The surface covered by the binder ran from the target's N-terminal strand and the helix after it, across hydrophobic strands bordered by aspartates, to a helix and tail at the C-terminus. The target was a PABS domain-containing protein from Anisakis simplex, and the binder was a 79-residue minibinder with three helices and a terminal strand.

Target sequence: MDITVAERDPVVKDIAKKWFGVKENNRYRIFIKDGVTVLKERMQQNQNFDVVILDSCYFGYEDAICCPTKPYLDESNIRLIRDTLSPNGIMAANMYALRDHDESFKTVINAYKNVFETCLVLDVMLEANKILVCYKRKIEHEDKEKEKIDKAIENIKVQFSLDFWDKY

Starting binder: RRRRRRRLRRALFAQAFQPLDELEDDEPTDEPERRIARVFEELRERGFAAQAPFVLVALALAAEAARRRGGNARVIVLS

A model of the two together, with the target as the first chain:
Amino acid sequence: MDITVAERDPVVKDIAKKWFGVKENNRYRIFIKDGVTVLKERMQQNQNFDVVILDSCYFGYEDAICCPTKPYLDESNIRLIRDTLSPNGIMAANMYALRDHDESFKTVINAYKNVFETCLVLDVMLEANKILVCYKRKIEHEDKEKEKIDKAIENIKVQFSLDFWDKY
Amino acid sequence: RRRRRRRLRRALFAQAFQPLDELEDDEPTDEPERRIARVFEELRERGFAAQAPFVLVALALAAEAARRRGGNARVIVLS
């Protein structure tokens, strides 16, 4: 597996390395760089990703939508994510709203559905949080695809002995 | 102080993916299971338990992609 982390804050990288023991190697790196910039650079190099994990958040009071941040609501940047994905690639986005939850989630979901062929919404216990999963291909049976995701989550729980986390 | 907590969350999320990368070559000593379990315990202890579902989904999708690509999946985390 090849893992790239795009993080603008060098303090976050320092914490990951010094407090959590992260070690960069030829298969794992943390770039101190804007995520959109990293995607553009990889496109120029004809490199793609099989999975994009979007966890860009801003927790100011100014905006109802905390995750994703405004750059990732811009149609051109959403298209950049799609185009950086391999044909069978998947994007998962953390969605978090401070207020106006239904309207906020609809704004994000509609922006992504306008670009991606299929998007699924996963509900979690916290009403302020949802998970968006988008595909470059048509998913004929969305309920079955959600079941596949649930099975994949269960496999992770079993593989890493996380059975006590079913409360999330 | 509040920024420090948010930075800790992002750093912890980034760390969660490294154990998946290390499964191939090593005898299990501080096994991937214990390192991943530690990530989730840190999430709970530091008040980020609400993020555990997204971490699980992210790990599950990355692992599924690796299975489909014979272990050679490319993952980017946009933080």
């Amino acid at each position: 597996m090849d893992i790239t982390v795009a993080e603008r804050d060098p303090v976050v990288k320092d914490i990951a390395k010094k407090w959590f023991g992260v070690k960069e190697n030829n298969r794992y790196r943390i770039f101190i760089k804007d995520g959109v910039t990293v995607l553009k650079e990889r496109m120029q190099q004809n490199q793609n990703f099989d999975v994009v994990i979007l966890d860009s958040c801003y927790f100011g009071y100014e905006d109802a939508i905390c995750c994703p941040t405004k750059p990732y609501l811009d149609e051109s940047n959403i298209r950049l994510i799609r185009d950086t994905l391999s044909p069978n690639g998947i994007m998962a986005a953390n969605m978090y709203a401070l207020r106006d939850h239904d309207e906020s989630f609809k704004t994000v979901i509609n922006a992504y559905k306008n670009v991606f062929e299929t998007c699924l919404v996963l509900d979690v216990m916290l009403e302020a949080n949802k998970i968006l999963v988008c595909y470059k291909r048509k998913i004929e049976h969305e309920d079955k695809e959600k079941e596949k995701i649930d099975k994949a989550i269960e496999n992770i729980k079993v593989q890493f002995s996380l059975d006590f986390w079913d409360k999330y | 102080r509040r920024r420090r907590r948010r930075r800790l969350r992002r750093a912890l999320f980034a760390q969660a993916f490294q154990p998946l990368d290390e499964l191939e070559d090593d005898e299990p000593t501080d096994e991937p299971e214990r390192r991943i379990a530690r990530v989730f315990e840190e999430l709970r202890e530091r008040g980020f338990a609400a993020q555990a579902p997204f971490v699980l989904v992210a790990l599950a999708l990355a692992a599924e992609a690796a299975r489909r690509r014979g272990g050679n999946a490319r993952v980017i985390v946009l933080s």

Nothing was measured; all structures and outcomes here came from a structure prediction model.

Trial 1 tested A11Y, for which binding was expected to be weaker than the starting design's. In the binder's first helix, Ala11 had nestled among target Val12, Ile15, Ala16 and Phe20. Tyrosine retained only Ile15 and Phe20, and binder Arg9 lost its salt bridge to target Asp55. The ring was probably too large for this space.

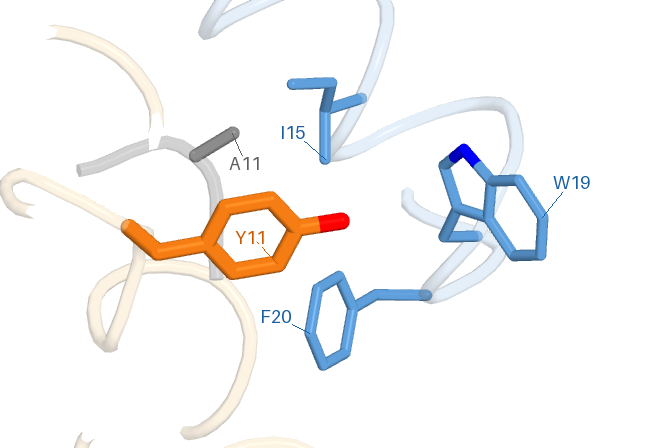
A11Y near target Ile15, Trp19 and Phe20, with the overlaid old side chain gray, the new one orange and target residues blue. These views use one predicted model apiece and draw its polar contacts as dashes; only those that persist from model to model count as bonds in the text.

In trial 2, the A73R variant lost predicted affinity. This loop position kept its backbone hydrogen bond to target Asp2 and reached target Asp50, but binder Arg69 lost its salt bridge to that aspartate. The new arginine may have displaced a better-placed one.

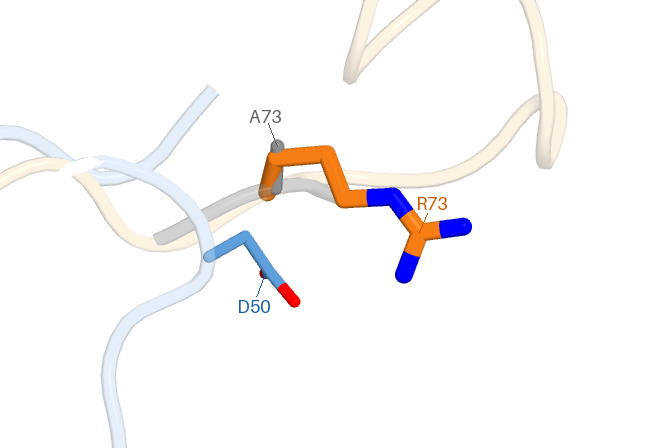
A73R beside target Asp50.

In trial 3, I76F was expected to leave binding about as it was. The binder's strand stayed paired with target Val51 and Ile53, while the side chain remained against Val38, Leu39 and Phe49 and exchanged Val52 for Ala6. The site seemed to accept either hydrophobic shape, and isoleucine was retained.

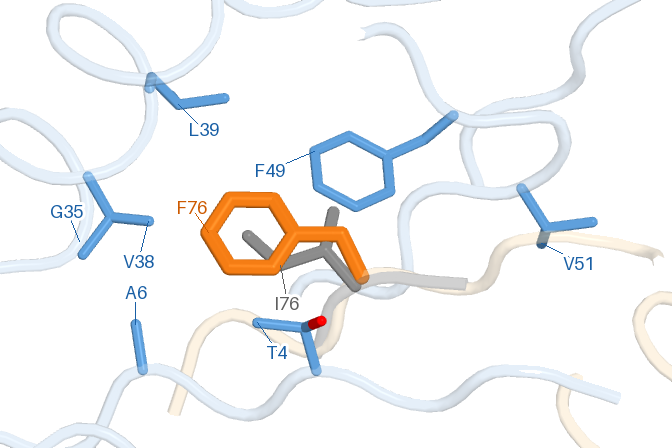
I76F among target Thr4, Ala6, Val38, Leu39 and Phe49.

Trial 4 combined F54R, A60R and L61Y in the third helix, and expected binding was far weaker than the starting design's. Binder Phe54 had been lodged among target residues including Ile53, Leu54, Ala92 and Ile131. The pose shifted, and arginine instead formed salt bridges with target Glu127 and Asp166. Binder position 60 left target Ala152 and Ile153, and position 61 traded Ile90 for Ile156. Lost hydrophobic burial was a plausible cause, though no replacement was tested alone.

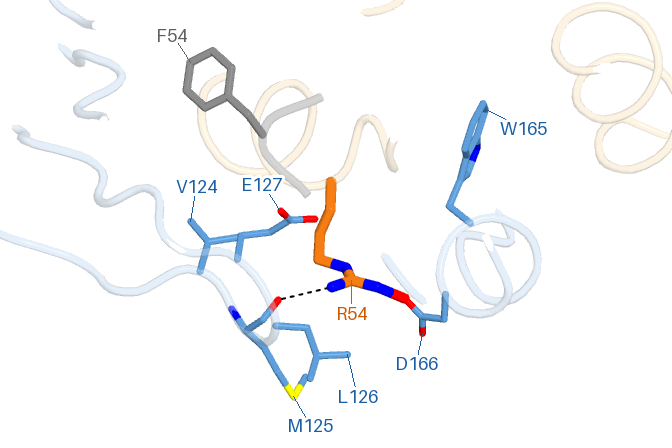
F54R with the old binder overlaid, near target Leu126, Glu127 and Asp166.

In trial 5, the A66M variant roughly kept its modelled affinity. Methionine in the third helix turned a glancing contact with target Met1 into a fuller one, while salt bridges from binder Asp21 to target Arg27 and binder Arg74 to target Asp50 disappeared. These changes may have cancelled out, and the replacement was not kept.

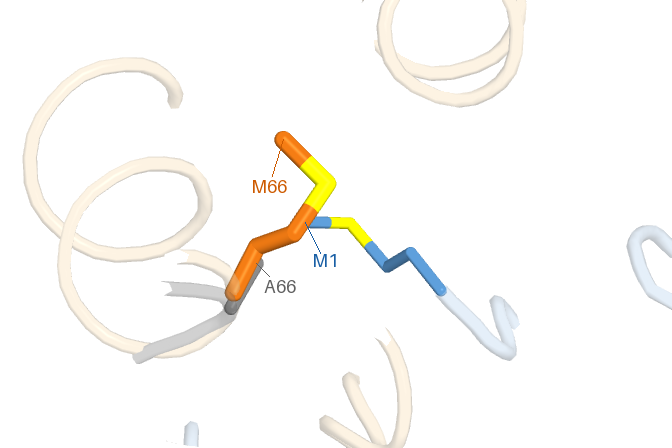
A66M beside target Met1.

In trial 6, R7H, L23G and E42R together were expected to weaken binding. Binder His7 made a hydrogen bond to target Asp9 in place of a salt bridge, Gly23 lost a faint contact with target Gln159, and Arg42 settled against target Phe20. The lost charge pairing or glycine's tendency to loosen helices could have been responsible.

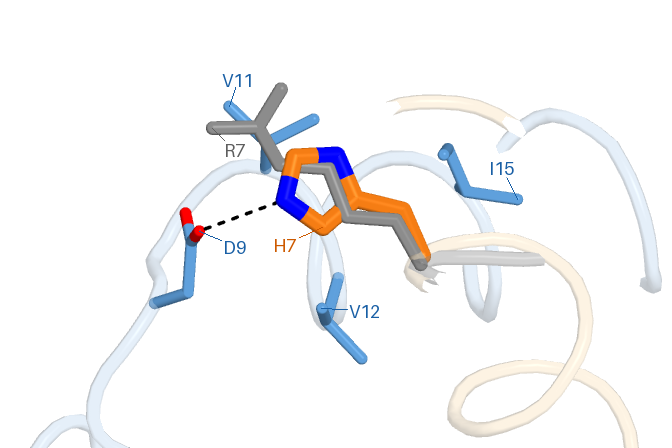
R7H near target Asp9, Val11, Val12 and Ile15.

Trial 7 tested D21R, and binding was predicted to be stronger than the starting design's. This first-helix position gave up its salt bridge to target Arg27 but stayed alongside it and reached target Met1. Binder Glu24 and Ala66 also engaged Met1. Neighbouring arginines would normally repel, so closer packing around the target's N-terminus was the likelier explanation. This became the best design so far.

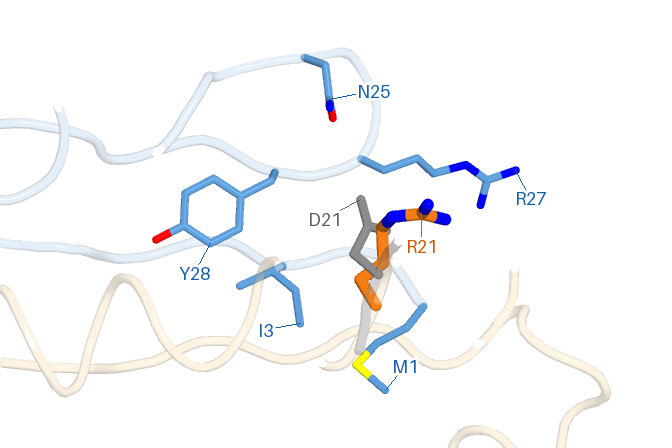
D21R near target Met1, Ile3 and Arg27.

In trial 8, adding L56Y to that design caused a large loss of predicted affinity. Binder Leu56, in the third helix, had rested against target Ile153, Ile156 and Lys157. Tyrosine kept these neighbours and added Leu162 and Trp165. The contacts did not explain the loss, although the ring may have crowded the site.

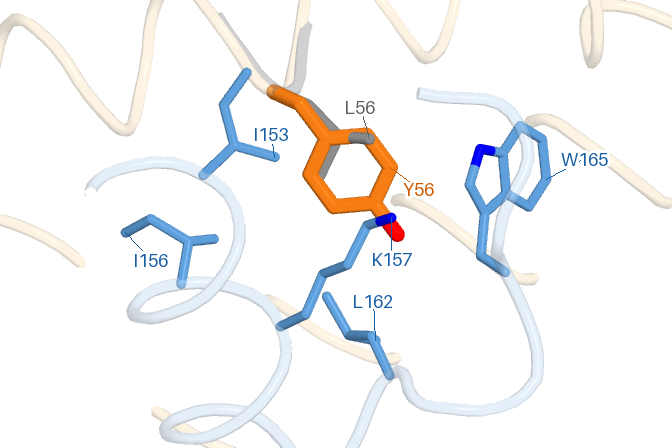
L56Y among target Ile153, Ile156, Lys157, Leu162 and Trp165.

In trial 9, F17P was expected to weaken binding greatly. Binder Phe17 had touched target Ile3, whereas proline found no lasting partner. The pose moved, and binder Arg7 lost its hold on target Asp9 and Val11. Proline lacks the amide hydrogen needed for helical bonding, so it probably distorted the first helix.

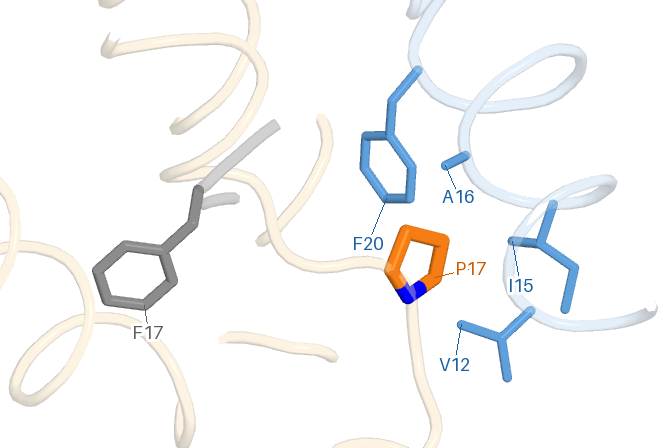
F17P with the old binder overlaid, shown with target Val12, Ile15, Ala16 and Phe20.

For L56V in trial 10, expected binding was on par with that of the best design so far. Valine still met target Ile153 and Ile156 but no longer reached Lys157. Together with the tyrosine result, this suggested that the site tolerated a smaller aliphatic group much better than an aromatic one. Leucine stayed.

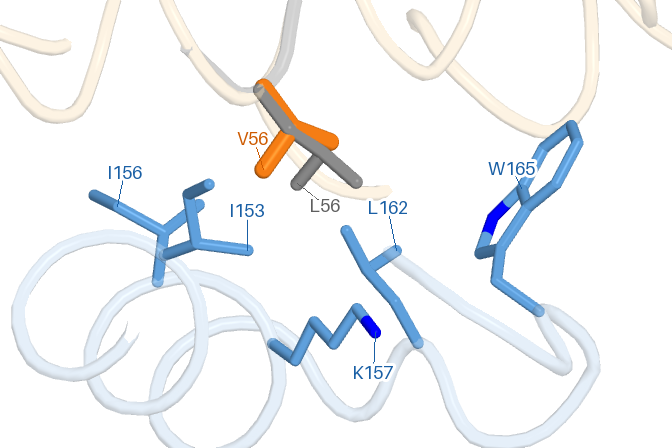
L56V near target Ile153, Ile156 and Lys157.

In trial 11, the variant carrying A52S, L56Y and A58I lost much of its predicted affinity. Binder Ala52 and Ala58 had contacted target Trp165 and Ile53, respectively, but the variant could not be placed reliably enough to read its contacts. L56Y had been very damaging alone, so the effects of the other replacements remained unknown.

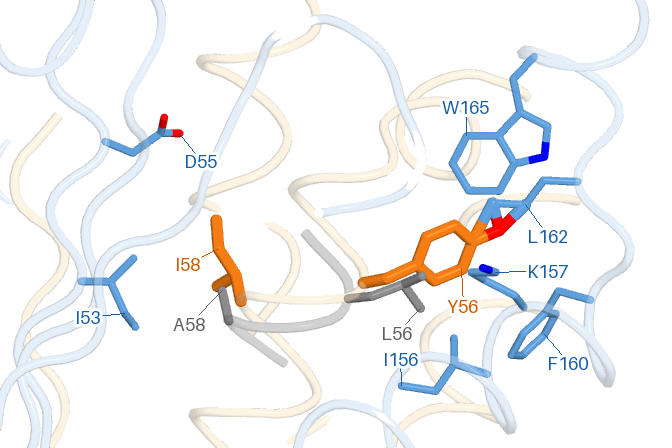
L56Y and A58I with target Ile53, Asp55, Ile156 and Trp165.

In trial 12, A14R, Q18Y and V75L were together expected to weaken binding sharply. Binder Ala14 had touched target Val5 and made a backbone hydrogen bond to Tyr28; arginine only grazed other residues. Binder Tyr18 kept target Val22 but lost Tyr28 and the hydrogen bond to the Lys23 backbone. Binder Leu75 preserved the strand pairing, which pointed to the first helix as the trouble without proving it.

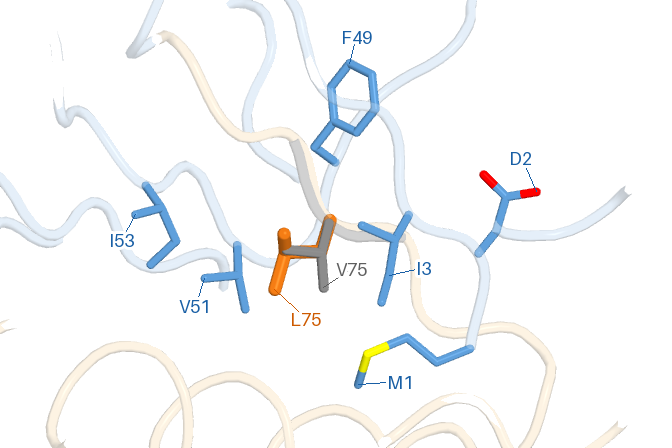
V75L among target Met1, Asp2, Ile3, Val51 and Ile53.

For N72S in trial 13, predicted binding was about equal to that of the best design so far. Both side chains at this loop position only skimmed target Met1 and Asp50, so there was probably little to gain or lose. Asparagine was retained.

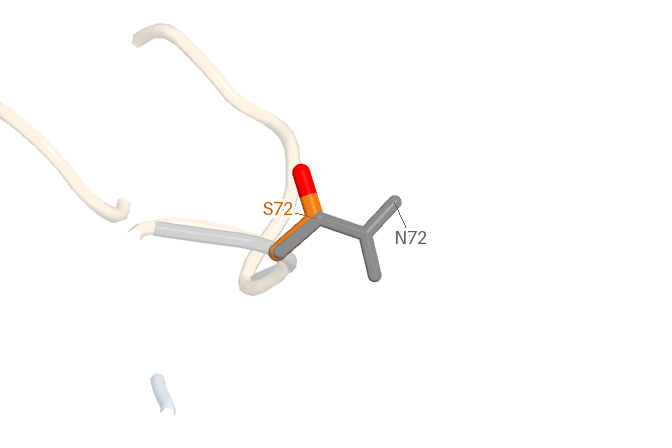
N72S, with no target residue near enough to be drawn.

In trial 14, the variant with E24V, I36M and A49Y gained predicted affinity. Binder Val24 stayed against target Met1, while binder Asp25 took over the hydrogen bond to that residue's backbone. In the second helix, Met36 kept target Phe160 and added Leu162. In the third, Tyr49 lost alanine's contact with target Trp165 and merely brushed Leu126. A better hydrophobic fit at binder positions 24 and 36 was plausible, but the contributions could not be separated. All three replacements were carried forward.

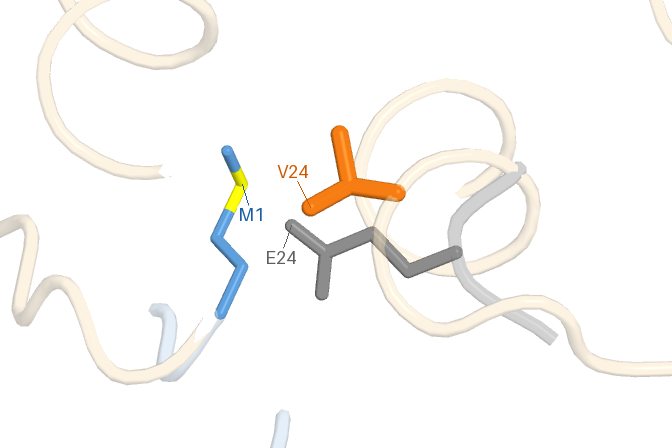
E24V beside target Met1.

In trial 15, R6F, L8R and M36Y were expected to weaken binding greatly relative to that new design. Binder Phe6 scarcely reached target Phe59, which arginine had contacted, and Arg8 abandoned the hydrophobic patch at target Ile15 and Phe20. Between them, binder Arg7 lost its salt bridge to target Asp9. Binder Tyr36 kept target Leu162 but exchanged Phe160 for Phe164 and Trp165. The start of the first helix seemed to have loosened, though no single replacement could be blamed.

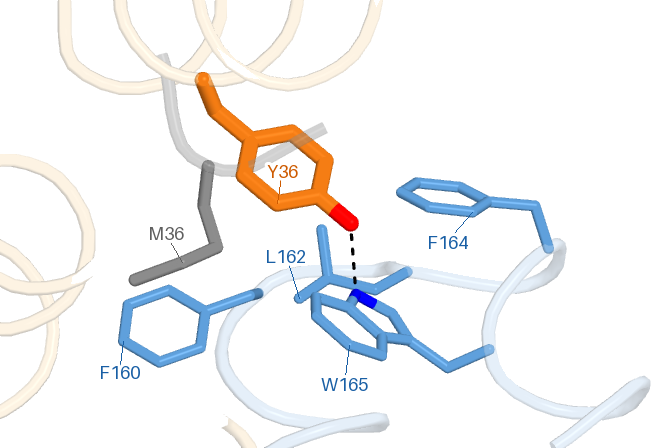
M36Y near target Phe160, Leu162, Phe164 and Trp165.

The best design overall came from trial 14 and carried D21R, E24V, I36M and A49Y. It was predicted to bind far better than the starting design, with a confidently modelled interface.

Final binder: RRRRRRRLRRALFAQAFQPLRELVDDEPTDEPERRMARVFEELRERGFYAQAPFVLVALALAAEAARRRGGNARVIVLS

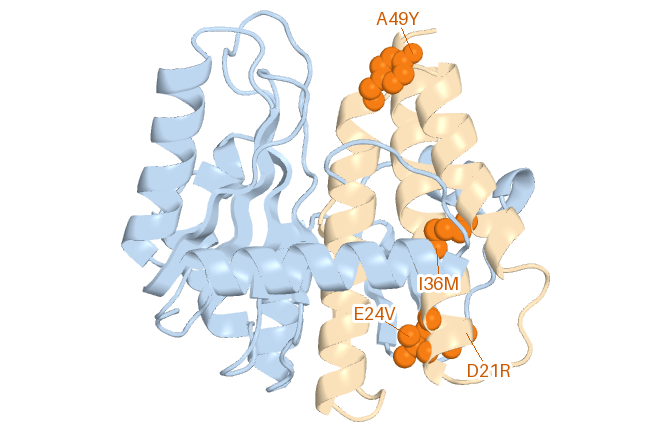
The final complex, with the target pale blue, the binder pale orange and the side chains changed by D21R, E24V, I36M and A49Y as orange spheres.

The predictions favored a binder whose strand, from Arg74 to Leu78, paired with the target's backbone on both sides, with isoleucine or phenylalanine at position 76. In the binder's third helix, aromatic Phe54 lay against the target's hydrophobic strands, and leucine or valine suited position 56. The first helix presented Arg7, Arg9 and Arg10 to acidic target residues, hydrophobic Leu8 and small Ala11 and Ala14 to nonpolar ones, and Gln18 to the target's backbone. Arginine was preferred to aspartate at binder position 21, near target Met1, and binder Val24, Met36 and Tyr49 were favored as a set.

The predictions argued against tyrosine at binder positions 11 and 56, proline at 17 and arginine at 73. Less directly, because the evidence came from combined replacements, they also disfavored arginine at the nonpolar contacts made by binder positions 8, 14, 54 and 60.